# A helical minibinder against a YkgJ family protein

An arginine on one of the target's helices is within reach of both interface helices of the binder, offering a positive charge and a long stem to lean against. The target is a YkgJ family cysteine cluster protein from Paludibacterium denitrificans, possibly just one domain of it. Every structure and binding change here is a computed prediction, unconfirmed by measurement.

Target sequence: MNELIRTAKQPPCDEVSQEPLAQRNIQTAKANSEKFTAAIPAKIKQREDTIQRQLSLENASAFSKLRKLYHLLNELGAIAAPYIACGKGCSACCHMNVMVSQLEVALIEKEVGARPAPLQGSRVHNLETFNGVPCPFLTDGACSIYEVRPFACRKHMNFDSSAYWCAPDRSHKVEMPLVEYSSAESAYLGLTRIWGNGCFADIRDFFPLTVQS

Starting binder, 74 residues: DEEEDDEDAEMEFDEELDEFEREMMSNYNDFQQLIRYLKSKDGSEEFEEFQEEMIKFFKIFMEFIDEIREALDQ

The predicted pose of the binder on its target:
Amino acid sequence: MNELIRTAKQPPCDEVSQEPLAQRNIQTAKANSEKFTAAIPAKIKQREDTIQRQLSLENASAFSKLRKLYHLLNELGAIAAPYIACGKGCSACCHMNVMVSQLEVALIEKEVGARPAPLQGSRVHNLETFNGVPCPFLTDGACSIYEVRPFACRKHMNFDSSAYWCAPDRSHKVEMPLVEYSSAESAYLGLTRIWGNGCFADIRDFFPLTVQS
Amino acid sequence: DEEEDDEDAEMEFDEELDEFEREMMSNYNDFQQLIRYLKSKDGSEEFEEFQEEMIKFFKIFMEFIDEIREALDQ
């Protein structure tokens, strides 16, 4: 039985994390993550636990398999919605790095007609590289490609009561629970790393920002 | 030319490879968070340089995994 929640590893001690407000926020986030875990129906938990094996055996197109992963993450996200601060119009993660695969980019092109830049290989960035740089698909505070948003965007969950600790200059100072869908994440890698040239990059590497008008 | 691999055995290796890559990506992300924290406490350029070297290492790791996946597909 896979554990769905882990705490991000942090240095052993940070003065900010010991402050009463930070401790209350950490405890709030932990309580919400436990409520989320308890709210997951056993059938859905079993689907997440087995999806890597299921998709490896399935005779289906890469897009079909990716959509099944997206559907599972959507179901988990819907269950998580009462327990997370992000979601409804929150765009904090749209101003951070968004690692995407060539397969996901191909799906975006297929579904919304956005033409990606051809990349010859993966591009790896520091976590800070795109801090404050809006995602190319963030339009008027909302994702213009919501129905085909990448795996990373579907997995992101902030269990705190606010986005305060999501800020790039604060997120490394506290230990917050993170979702770890071990089987689904492994399935995602297996599927995306073998499709096309298998490259990963930031969504901005594939869809360079256009001048905002 | 490795045309006739046992499909069941290959799927088990593929699954193990996917899990290994996931664990390495998770460890890499955790390490990047540690470096980010250290940079926030000490603005030394040495952490920037180390971070750049870690990126190079991770790219080599991804290329190595790509080669293994190609060999298994042959």

That arginine is R193. Binder positions 11 to 41 lie on the first helix, and 51 to 69 on the second. Each mutant is built on the baseline, the best design so far, and compared with it.

## The loops around target E128 and H172

Binder R36 hydrogen-bonds to target S171 and the P168 backbone, while binder K39 forms a salt bridge with target E128. Is the R36K, K39N mutant predicted to retain less affinity?

Result: Yes, it retains less, and the baseline stays. No reliable pose emerges. Lysine probably cannot reproduce arginine's spread of hydrogen bonds, and asparagine lacks the charge to pair with E128.

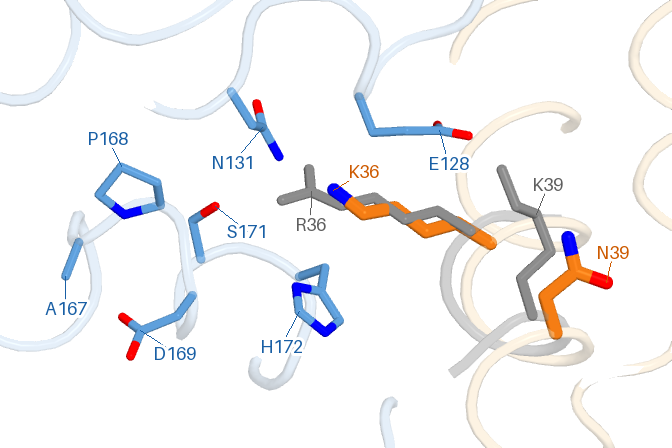
R36K and K39N near target E128, P168, S171 and H172, with old side chains gray, new ones orange and target residues blue. Throughout, dashed lines are the polar contacts of just the one model drawn; some don't hold up in repeat predictions, and the text doesn't count them.

## Target R193 and its helix

Besides the K39 salt bridge, binder M62 hydrogen-bonds through backbone to target R193, and binder D66 pairs with that arginine's charge. With K39R, M62L and D66F, should the binder attach better?

Result: No, it is predicted to attach far less well, and the baseline stands. Its placement is uncertain. A bulky phenyl ring may suit R193 poorly, but three mutations share the blame.

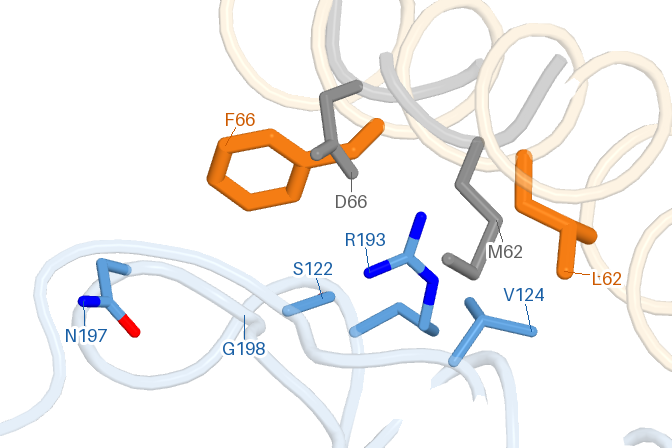
M62L and D66F, overlaid on the earlier pose, near target S122, V124 and R193.

Binder R22 pairs with target E180 and hydrogen-bonds to S182 and S186, binder M25 rests against target L189, and D66 meets R193. Should we prioritize a mutant with R22M, M25F and D66A?

Result: No, set it aside; predicted binding falls sharply. The model cannot settle on a pose, plausibly because two salt bridges and the serine hydrogen bonds are given up together.

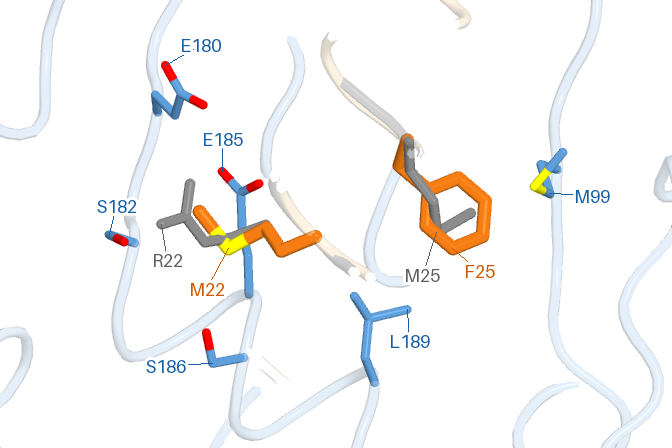
R22M and M25F near target E180, S182, S186 and L189.

## The flanks at target Q52 and R6

Binder E15 contacts target Q52, R53 and S56, including a salt bridge with R53. Binder S26 hydrogen-bonds to target R6. Would E15L with S26K likely compromise the hold?

Result: Unlikely; the predicted hold tightens, and this becomes the baseline. L15 lies against Q52, while binder E12 takes over the R53 salt bridge. K26 gains one with target E180, which may outweigh its closeness to the positive R6.

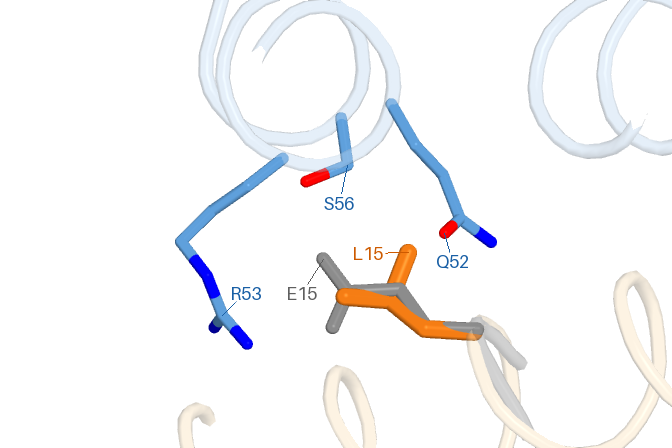
E15L near target Q52, R53 and S56.

Binder D30 pairs with target R6, Q33 touches target L127, and K39 pairs with target E128. If we can afford only improvements, does D30S, Q33F, K39I qualify?

Result: It doesn't; computed binding drops steeply, so the baseline is kept. F33 nestles among target C13, L127, H172 and E175, but S30 only rests against target Q10, and I39 has no lasting partner. The ring apparently cannot repay the lost salt bridges.

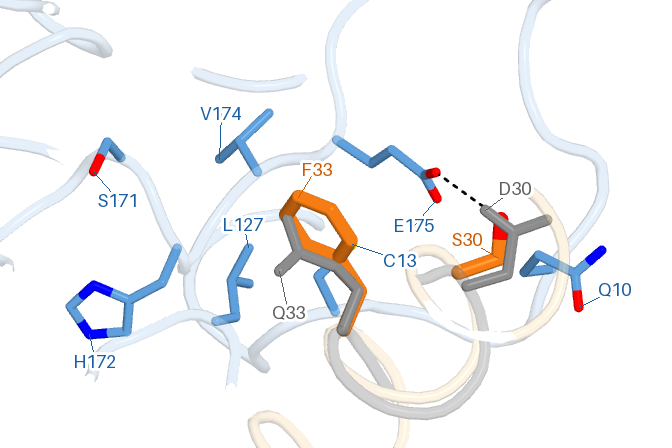
Q33F and D30S near target Q10, C13, L127, H172 and E175.

## The helix from target S186 to R193, and the V124 loop

Binder D18 sits against target G190, and D66 still pairs with target R193. Does D18N with D66Q improve binding, or is it a liability?

Result: It improves predicted binding, and both mutations carry forward. N18 hydrogen-bonds to target Q52 and touches S186, while Q66 hydrogen-bonds to the R193 backbone. Amides can donate hydrogen bonds as well as accept them, which may help here. Position 66 evidently needs no salt bridge, so its loss alone is a weak explanation for the earlier setbacks.

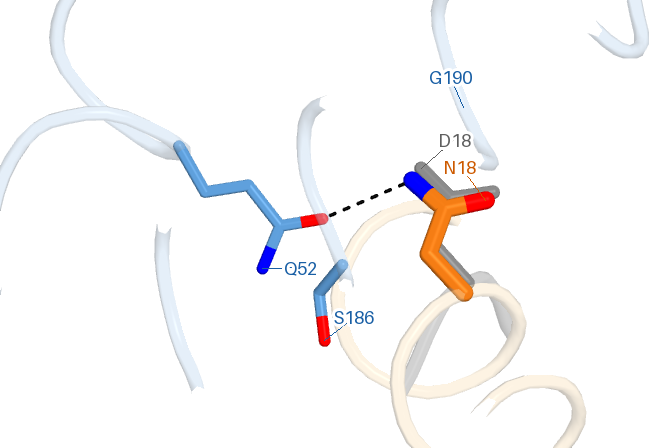
D18N near target Q52, S186 and G190.

Binder I55 lies along target V124, H125 and N126. Binder M62 touches target F200 and keeps its backbone bond to R193. Is the I55D, M62E mutant expected to retain less affinity?

Result: Yes, far less, and the baseline stays. No dependable complex is predicted. Burying acids against valine and phenylalanine probably costs them water without supplying a good replacement.

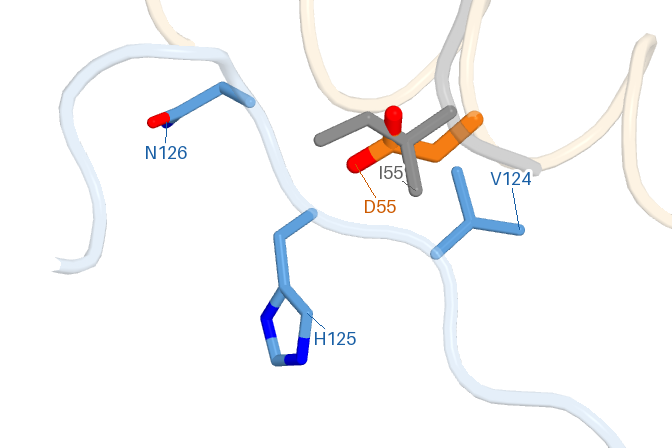
I55D, overlaid on the earlier pose, near target V124, H125 and N126.

Binder E21 leans on target L189 and R193 and pairs with the arginine, whereas binder N27 has no regular target contact. After E21D and N27H, should the binder attach better?

Result: No, modelled attachment is much weaker, with no clear pose, and we keep the baseline. Aspartate preserves the charge but is one carbon shorter, so reach may matter, though N27H could also contribute.

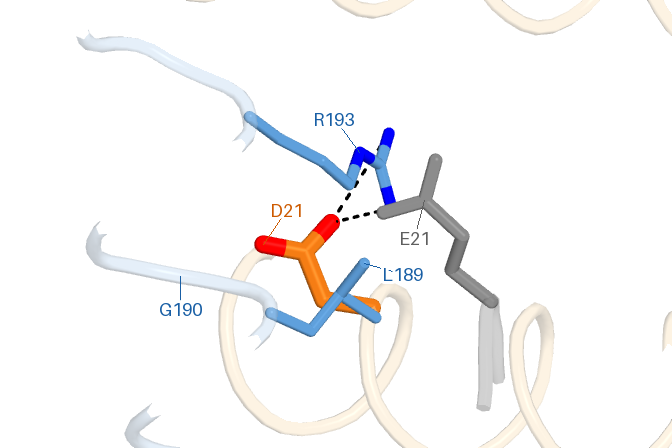
E21D near target L189, G190 and R193.

## Target R53 and the loop from R6 to D14

Binder L15 rests on target Q52 and R53, while binder D30 pairs with target R6 and touches K9. Should we prioritize L15F with D30L?

Result: No, pass it over; predicted binding falls a long way. The pose is unresolved. As with D30S, an acid facing R6 disappears, a plausible common cause, although F15 might also crowd its site.

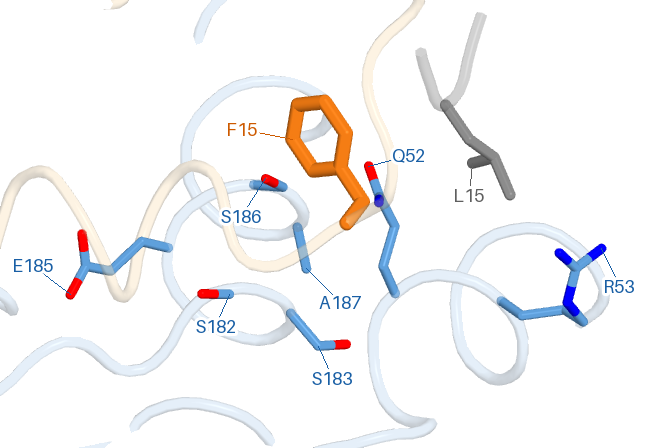
L15F, overlaid on the earlier pose, near target Q52, R53 and S186.

Binder E21 pairs with target R193, and binder L34 touches target P11. Would E21M with L34P likely compromise the hold?

Result: Yes, severely in the prediction, so the baseline remains. M21 contacts target L189, R193 and F200, and binder D14 picks up the R193 salt bridge. However, P34 leaves P11, and binder K59, M62 and Q66 all lose contacts. Proline may distort the first helix, which makes M21 hard to judge.

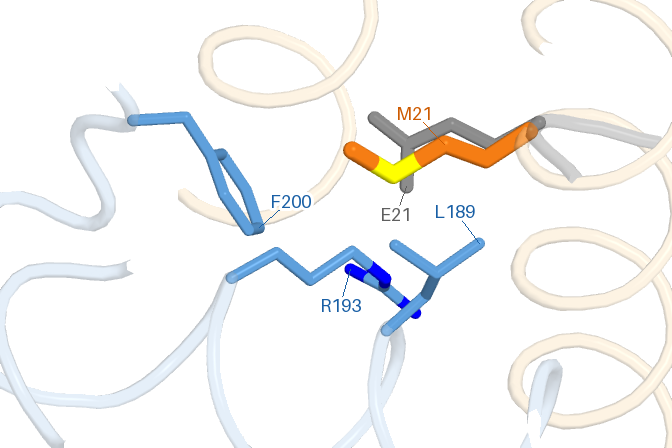
E21M near target L189, R193 and F200.

Now consider E21 again, along with binder R36, which meets target P168, S171 and H172, and binder Y37, which lies on target P12 and D14. On a budget for improvements only, does E21F, R36A, Y37E qualify?

Result: It doesn't; expected binding plunges, and the baseline holds. No trustworthy pose appears. Polar anchors are probably lost at 21 and 36, and E37 could repel target D14.

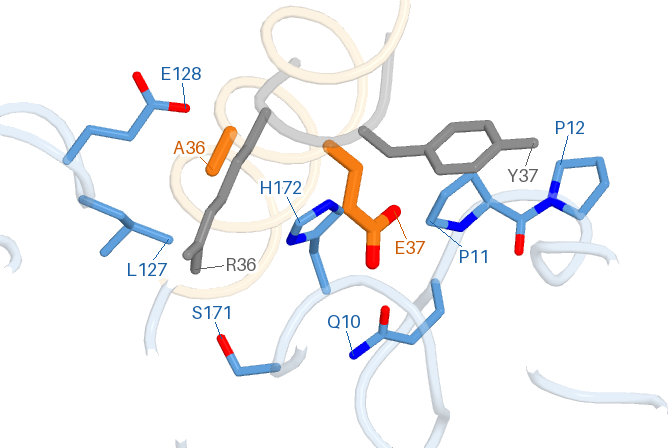
R36A and Y37E, overlaid on the earlier pose, near target P12, E128, S171 and H172.

## The loop from target V124 to E128, and the helical faces

Binder Y28 touches target V124 and hydrogen-bonds to the H125 backbone. Binder Q51 bonds to target N126, and Q66 to the R193 backbone. Is Y28T, Q51G, Q66E an improvement or a liability?

Result: It is a large predicted liability and is dropped. Its binding geometry is uncertain. Glycine may loosen the second helix, and glutamate lacks glutamine's hydrogen-bond donor, but neither effect is isolated.

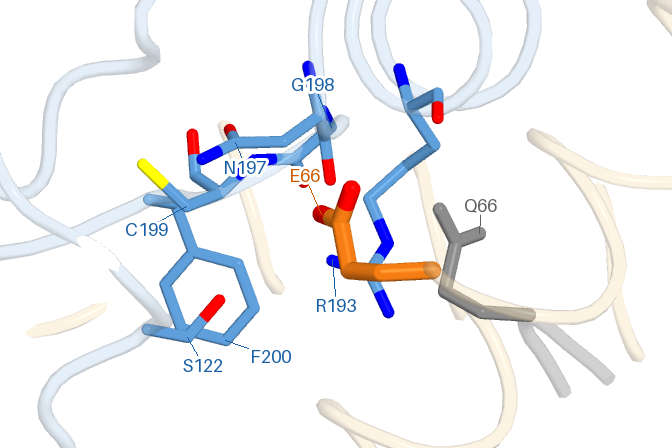
Q66E, overlaid on the earlier pose, near target R193, N197 and G198.

Binder M11 rests on target S56 and L57, E19 only grazes target S186, and Y28 sits at target V124 and H125. Is the M11R, E19D, Y28L mutant predicted to retain less affinity?

Result: No, it holds more and becomes the baseline. R11 keeps the same neighbors, and D19 hydrogen-bonds to target Q52 and S186, perhaps because the shorter acid fits between them. L28 makes no steady contact, but binder Q32 now bonds to the H125 backbone, so the tyrosine appears dispensable.

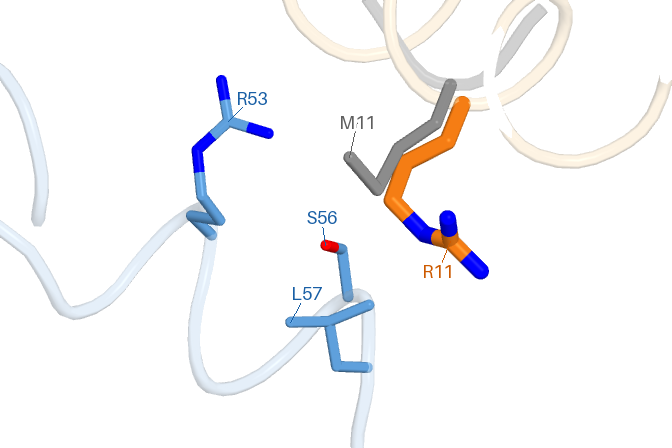
M11R near target R53, S56 and L57.

## Around target F200 and N126

Binder E21 still pairs with target R193, and binder M62 lies against target S122, R193 and F200. With E21Q and M62F, should the binder attach better?

Result: No, it is predicted to attach far less well, and the baseline stays. No convincing pose is found. Glutamine keeps glutamate's length without its charge, so the missing salt bridge is one suspect and the new ring another.

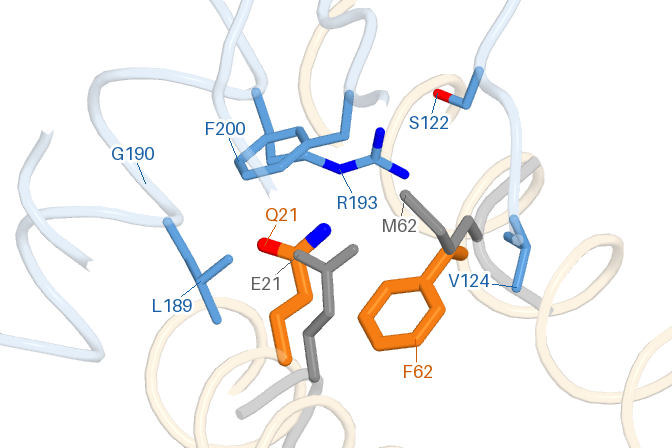
M62F and E21Q, overlaid on the earlier pose, near target S122, L189, R193 and F200.

Binder Q51 touches target N126 and hydrogen-bonds to E128, while M62 sits as just described. Should we prioritize Q51E with M62F?

Result: There is no particular reason to; predicted binding is about the same, and the baseline stays. E51 bonds to the target L127 backbone, and F62 keeps the F200 contact and the backbone bond to R193. Since the ring is tolerated here, E21Q probably drove the previous loss.

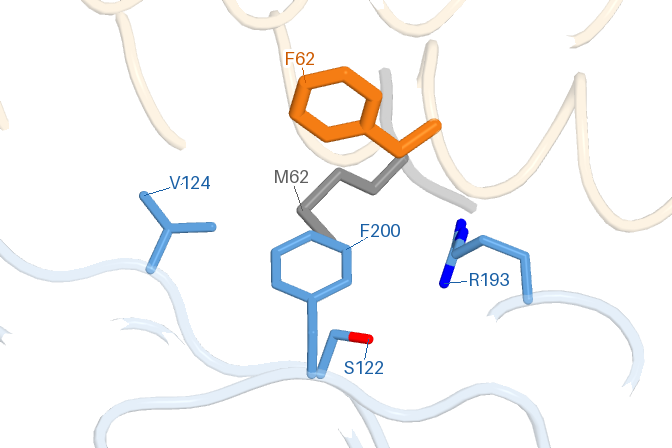
M62F near target S122, V124, R193 and F200.

Binder I65 has no persistent target contact, and Q51 again faces target N126 and E128. Would Q51E with I65A likely compromise the hold?

Result: Unlikely; the predicted hold is about unchanged, and neither mutation is kept. E51 again finds the L127 backbone, seemingly trading one hydrogen bond for another, and A65 stays clear of the target.

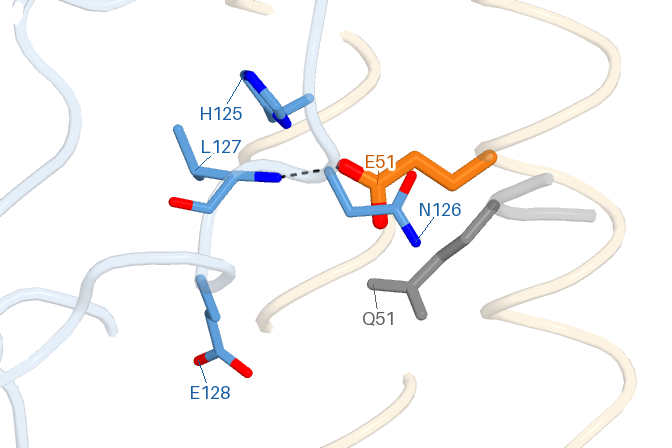
Q51E near target N126, L127 and E128.

## The whole interface

The best design carries M11R, E15L, D18N, E19D, S26K, Y28L and D66Q. It is predicted to bind far better than the start, with a confidently modelled interface.

Final binder: DEEEDDEDAEREFDLELNDFEREMMKNLNDFQQLIRYLKSKDGSEEFEEFQEEMIKFFKIFMEFIQEIREALDQ

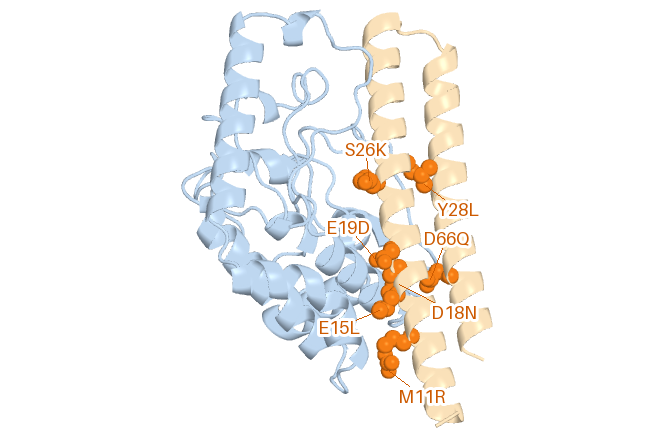
The final complex, with the target pale blue, the binder pale orange and side chains that differ from the start as orange spheres.

Since mutations always come in groups, individual preferences are inferences. The predictions favor glutamate at binder position 21, with both the charge and the reach for target R193. Along that target helix they favor hydrogen-bonding side chains: binder N18 and D19 between target Q52 and S186, R22 at target S182 and S186, and Q66 at the R193 backbone.

Toward the edges, they favor complementary charges: binder E12 for target R53, K26 for target E180, D30 for target R6 and K39 for target E128. Binder R36 and Y37 suit the target's loops through a mix of backbone hydrogen bonds and close contact. Nonpolar side chains fit at binder 25, 34, 55 and 62, against target L189, P11, V124 and F200 respectively. Position 51 accepts glutamine or glutamate, and 62 can take phenylalanine.

The predictions disfavor acids at 55 and 62, proline or glycine within the helices, and trading the charged side chains at 21, 22, 30, 36 or 39 for hydrophobic ones.